Engineer: The target is a bacterial Holliday junction resolvase: MGLKSRNKGKTGEREIALIVSDLTGWTVRRKVRQLDGESDLEGVPGWCIEVKRHATATRGEVSDWWLQATMQATSEKALPVLFYRKDRDEWRAVWALGQQLGVNTAENWLRYEWAIEGSIAAWAAVAREIANLKEAA

The starting minibinder is: MEALKKYLAGEITADQLEEQVADSNLPPEFLDEFFRAMNRLNIQGSADPNIPGNVGEKEFKKLIAEVLKKAEAQ

This is the structural model for those sequences.
């Protein structure tokens, strides 16, 4: 991985942090000096965030990134979300349907075939609703 | 605060600034304001039209100066 790839990753993380901060009102930032298996970002309670900014994003690549995101989230005892963007395209968000609904589907929630893919705005609405429900409880 | 002054003086890079502030024990209100500015930086130095609010480094320096000014007024 060259310098351009590393800079593209940092830029992607800042882009997601900016977008999510604007959508939620939370202060989201890059997690500097993260350990292996840790979230890429801080400031989104209960979520483990993986950010991938690459030239390509084939179905196989996204599936592999999702597996990485779910493994990291399990280690952090948090909900997984993957944000990915390929060159000349928009950011996409991937998250688990079962965990979003509070349904116990533990064996299936790690599988990409059971994930939801949508916009960052759609995910942010889910994340805000989950946070609101926890506060009401 | 010293990291913000060093950055404006050209002594450290924006990446070093981010790292040094992340390691600090500065008040949360200051950190919130700083990272909201930090998130806006496009490391390639120009705004991305698909990311509203994104700025290049010239505008970013103005944002950092304003953060520092507010912190020193307190």

Analyst: All structures and binding effects here are computed estimates, untested by experiment.

Engineer: The first design combines N39L, I43N and G53K. Binder N39, in helix 3, rests against target A17 and L18 and hydrogen-bonds to the backbone of target V28. In the binder's loop, I43 contacts target N7 and G53 grazes target L18. Does this bind worse than the start?

Analyst: Yes, it is predicted to bind far worse, so the start remains the baseline. No reliable bound arrangement emerges. Leucine's side chain cannot make N39's hydrogen bond, though any of the substitutions could be responsible.

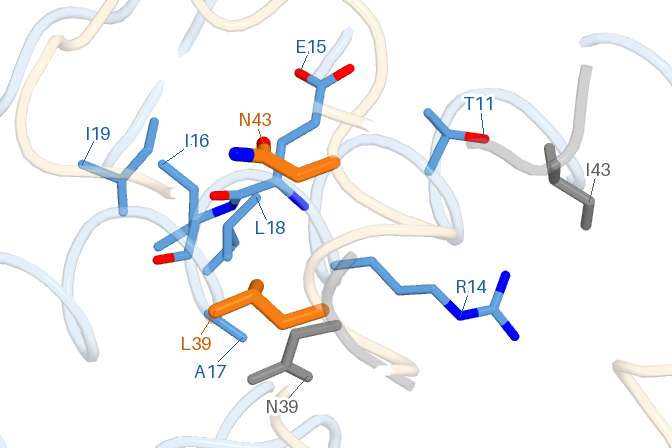
N39L and I43N, overlaid on the earlier pose near target A17 and L18, with old side chains gray, new ones orange and target residues blue. Each close-up shows one of several predicted models, with close polar atoms joined by dashes; some don't hold up in repeat predictions, and the text doesn't count them.

Engineer: M38I, in helix 3, and L41V, in the following loop, replace residues that only brush target R14. Improvement or regression?

Analyst: A predicted improvement, and the new baseline. Both replacements still just brush target R14, and binder I51 loses contact with target I19. The contacts don't explain the gain.

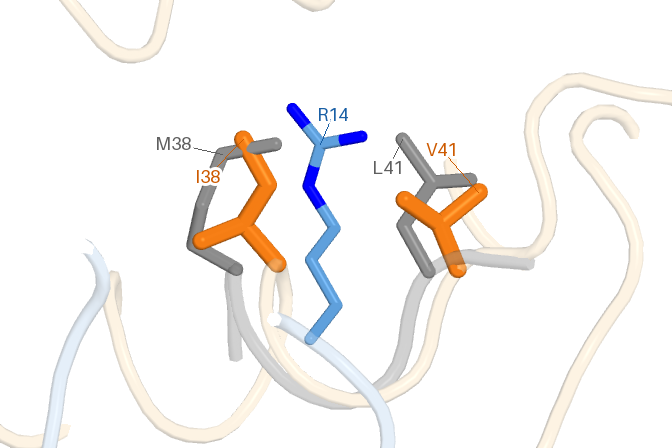
L41V and M38I beside target R14.

Engineer: S46G and N54Q are loop substitutions. Binder S46 has no lasting target contact, and N54 grazes target L18. Is this version a better binder?

Analyst: Yes, it is predicted to be better, and both carry forward. Binder Q54 hydrogen-bonds to target E15, while G46 makes no stable contact. Glutamine's extra reach plausibly helps, but glycine may also let the loop settle differently.

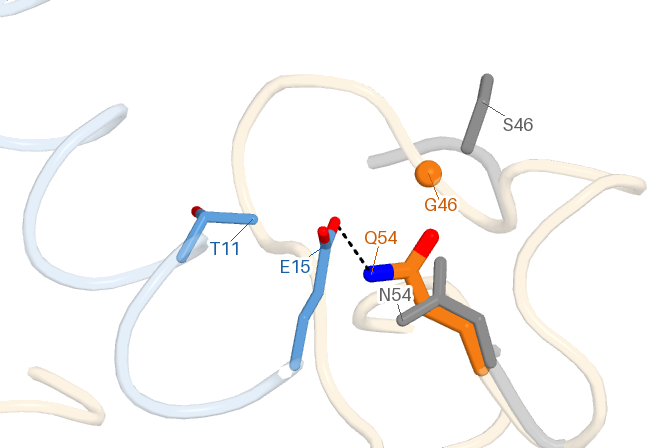
N54Q and S46G with target T11 and E15.

Engineer: Rank E29K with Q44E against the baseline. Binder E29, in helix 3, has no regular target partner, and loop residue Q44 lies against target N7.

Analyst: They look equivalent in the predictions, so the baseline stays. Binder E44 keeps the contact with target N7 and adds a hydrogen bond, while K29 finds no partner. An extra hydrogen bond need not bring a net gain.

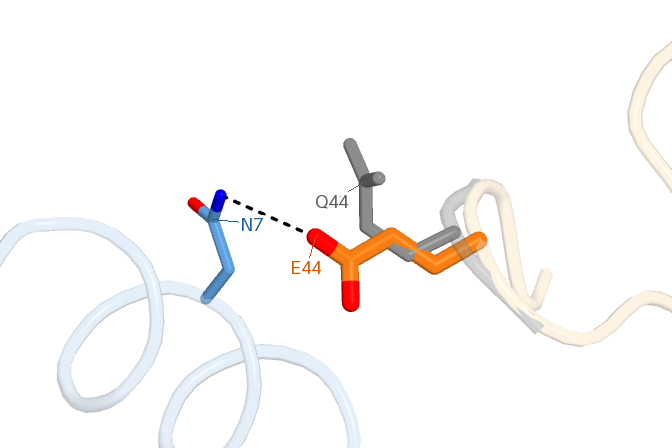
Q44E beside target N7.

Engineer: Would you expect F35W, V41L and I51S to help engagement? Binder F35, in helix 3, leans on target R29, V41 skims target R14, and loop residue I51 contacts target E15.

Analyst: No, they are expected to hinder it, and are dropped. Binder W35 spans target T27 and R29, L41 settles against target R14, and S51 hydrogen-bonds to target E15 and R85. Binder R36 gains a salt bridge to target D22, but Q54's hydrogen bond to target E15 gives way to simple contact. That loss, or losing isoleucine's nonpolar bulk, may outweigh the additions.

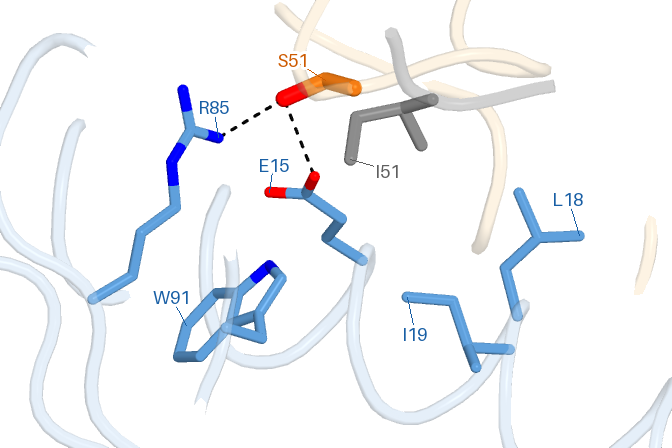
I51S near target E15, I19 and R85.

Engineer: E18W and E19M change helix 2. Both glutamates touch target V32, and binder E18 forms salt bridges with target R14 and R30. Is the target held more firmly?

Analyst: No, far less firmly in the predictions, and the baseline stands. The binder has no dependable placement. Uncharged replacements cannot form salt bridges with those arginines, which is a likely cause.

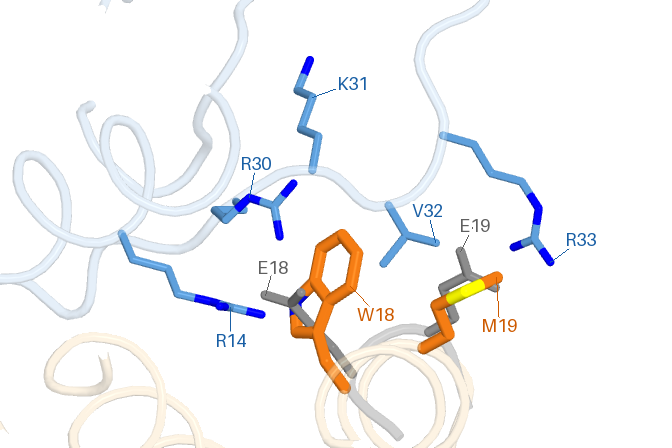
E18W and E19M with target R14, R30 and V32.

Engineer: Is binding worse after E19D and G53A? Binder E19 rests on target V32, and G53 lightly touches target L18.

Analyst: Yes, predicted binding is far worse, so neither stays. Binder D19 still meets target V32, and A53 now presses against target L18. These contacts leave the drop unexplained, though the shorter acid may reach less well or the loop may need glycine's backbone freedom.

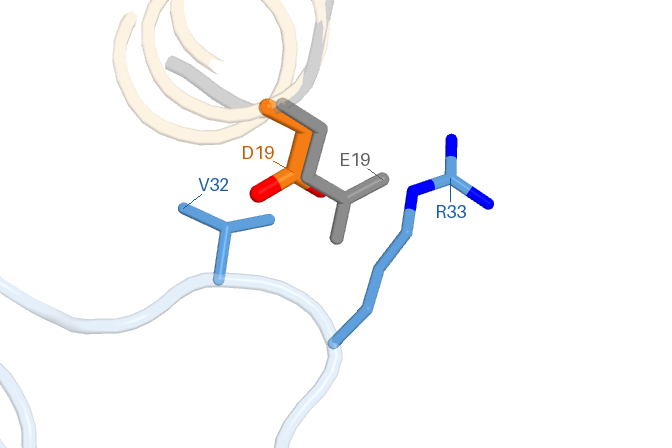
E19D near target V32 and R33.

Engineer: Q44D and Q54Y replace the glutamines that touch target N7 and hydrogen-bond to target E15, respectively. Is that an improvement or a regression?

Analyst: A large predicted regression, leaving the baseline unchanged. The modelled complex is too uncertain to assign contacts. Aspartate may be too short, or tyrosine too bulky, for this loop's fit.

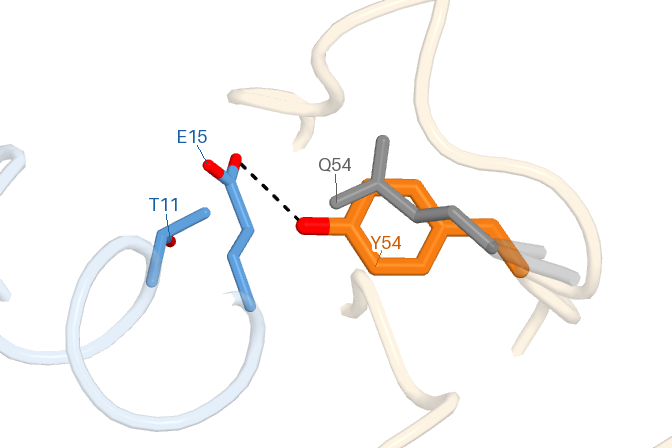
Q54Y with target T11 and E15.

Engineer: Does Q44D with Q54A, replacing those same glutamines, make a better binder than the baseline?

Analyst: No, a far poorer one by prediction, and it is set aside. Binder D44 contacts target K4 instead of N7, while A54 loses the bond to target E15 and merely grazes target L18. Reach may matter at both positions, but neither Q44D design separates them.

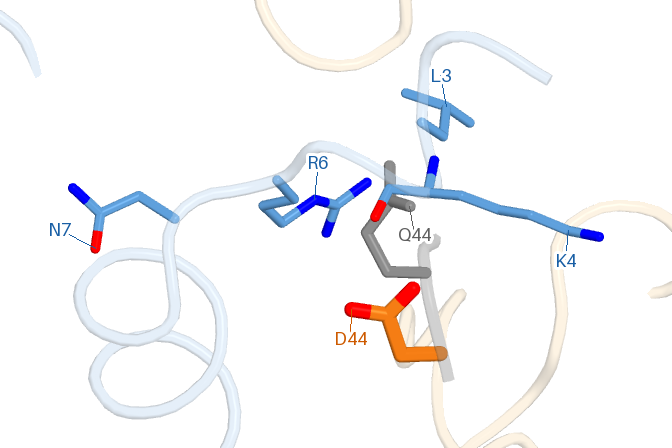
Q44D near target K4 and N7.

Engineer: How does D15Y with D23E rank against the baseline? In helix 2, binder D15 touches target K10 and forms salt bridges with it and target R14. Binder D23 lies against target R33 in another salt bridge.

Analyst: The baseline is predicted to bind much more strongly, and stays. Binder E23 preserves its bridge, whereas Y15 rests on target N7 and K10 with no charge to pair. Losing the acid at 15 is the likelier cause.

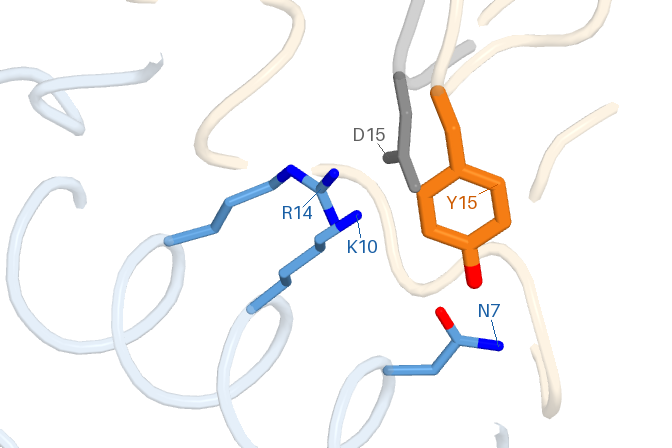
D15Y with target N7, K10 and R14.

Engineer: Should E19Q and N39M help engagement? Binder E19 contacts target V32, while N39 touches target A17 and L18 and bonds to target V28's backbone.

Analyst: No, they are predicted to hinder it, so neither is kept. Both retain their packing, but the backbone hydrogen bond disappears. Binder I38 closes on target R14, and binder D32 leaves target T27. The missing bond may matter, as may the lost charge.

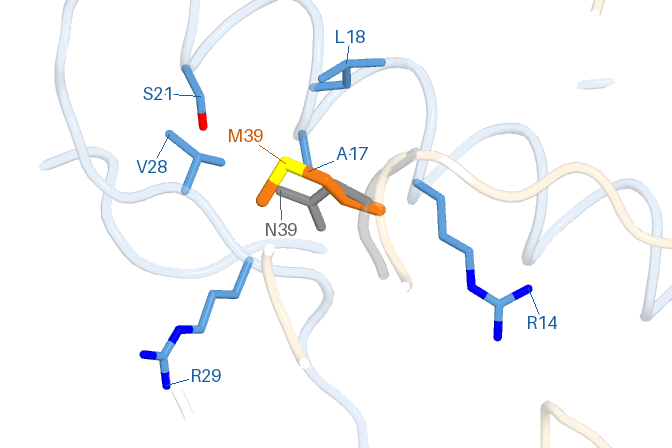
N39M near target A17, L18 and V28.

Engineer: Does pairing N39M with N42Y hold the target more firmly than the baseline? Binder N42, in the loop, sits against target T11.

Analyst: No, the computed hold is far weaker, and the baseline remains. Binder Y42 still meets target T11, and M39 again lacks the backbone bond. Binder E19 gains a bridge to target K10, I38 meets target R14 and I51 meets target I19, while D32 leaves target T27. The added contacts apparently cannot offset the missing bond or tyrosine's bulk.

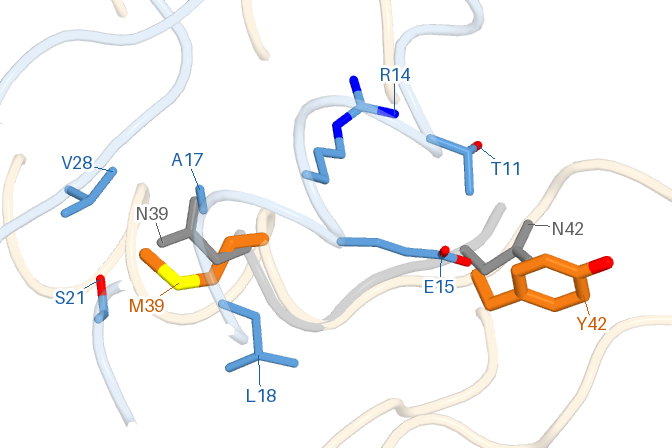
N39M and N42Y with target T11, L18 and V28.

Engineer: Is the binder worse after F35Y and I51D? Its F35 contacts target R29, and its I51 contacts target E15.

Analyst: Yes, far worse as modelled, so both are dropped. Binder Y35 touches target T27 and R29, R36 pairs with target D22, and D32 loses target T27. Binder D51 puts a negative charge against target E15, making repulsion a plausible cause, though F35Y may contribute.

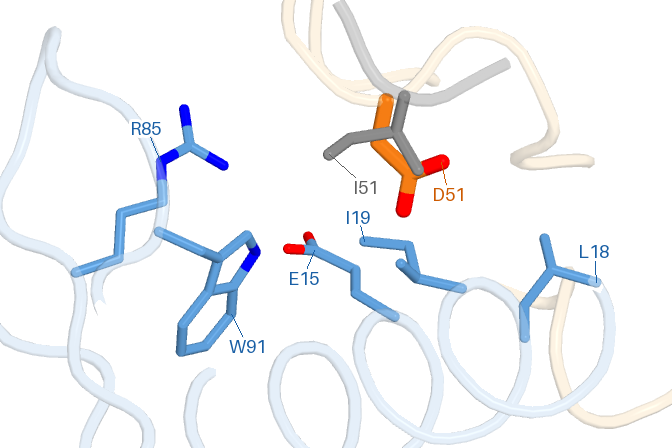
I51D near target E15 and R85.

Engineer: Consider T13D, L31K and Q44E. Binder T13, in a loop, and L31, in helix 3, make no persistent target contact, while Q44 touches target N7. Improvement or regression?

Analyst: A predicted improvement, which becomes the baseline. Binder E44 adds a hydrogen bond to target N7, while D13 and K31 stay off the interface. Binder I38 settles against target R14, and D32 leaves target T27. Q44E made no net difference alongside E29K, so the other substitutions may contribute indirectly, but none is isolated.

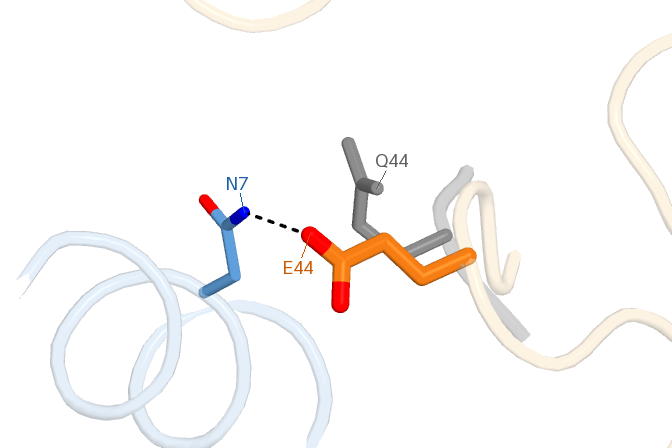
Q44E with target N7.

Engineer: Is the version with E19Q and F35D a better binder? Binder E19 now touches target V32 and forms a salt bridge with target R33, and F35 leans on target R29.

Analyst: No, they are predicted to be on par, and the baseline holds. Binder Q19 loses the bridge and only skims target V32, while D35 keeps contact with target R29 and adds a salt bridge. One bridge may compensate for the other.

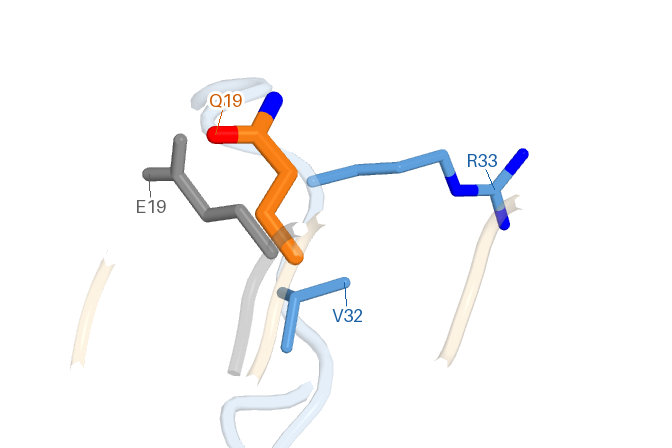
E19Q near target V32 and R33.

Engineer: Rank D15P with D23E against the baseline, where binder D15 pairs with target K10 and R14, and binder D23 with target R33.

Analyst: The baseline is predicted to bind more strongly. Binder E23 keeps its bridge and rests against target R33, but P15 hardly reaches target K10 and R14. Losing the acid again seems responsible, although D23E never appears alone.

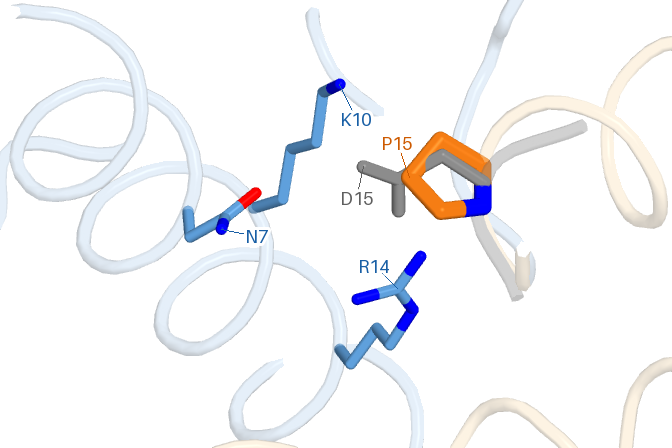
D15P with target N7, K10 and R14.

Engineer: Which design is best overall?

Analyst: The one carrying T13D, L31K, M38I, L41V, Q44E, S46G and N54Q. It is predicted to bind far better than the start, with a confidently modelled interface.

Its sequence is: MEALKKYLAGEIDADQLEEQVADSNLPPEFKDEFFRAINRVNIEGGADPNIPGQVGEKEFKKLIAEVLKKAEAQ

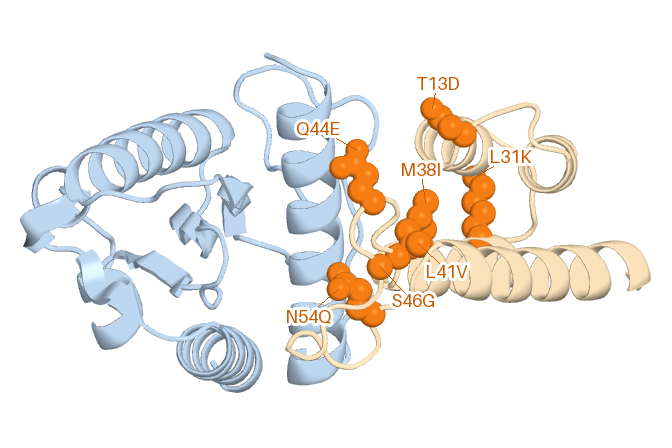
The final complex, with the target pale blue, the binder pale orange and side chains changed from the start as orange spheres.

Engineer: What does this target want from a binder?

Analyst: The predictions favor an acidic helix 2 facing the target's basic residues: binder D15 with target K10 and R14, binder E18 with target R14 and R30, and binder E19 and D23 with target R33. Small binder A22 fits against target V32.

In helix 3, they favor N39 for its bond to target V28's backbone, flanked by I38 on target R14 and R40 on target L18. Binder position 35 meets target R29 with phenylalanine, or with aspartate when paired with E19Q. In the loop, they favor polar side chains with enough reach, E44 to target N7 and Q54 to target E15, alongside N42 on target T11, acidic D48 at target R85, nonpolar I51 and flexible G53.

They discourage removing the binder's acids at 15 and 18, making 39 hydrophobic, shortening 44, enlarging 35, 42 or 53, or placing an acid at 51 beside target E15. Every design combines substitutions, so each of these preferences remains an inference.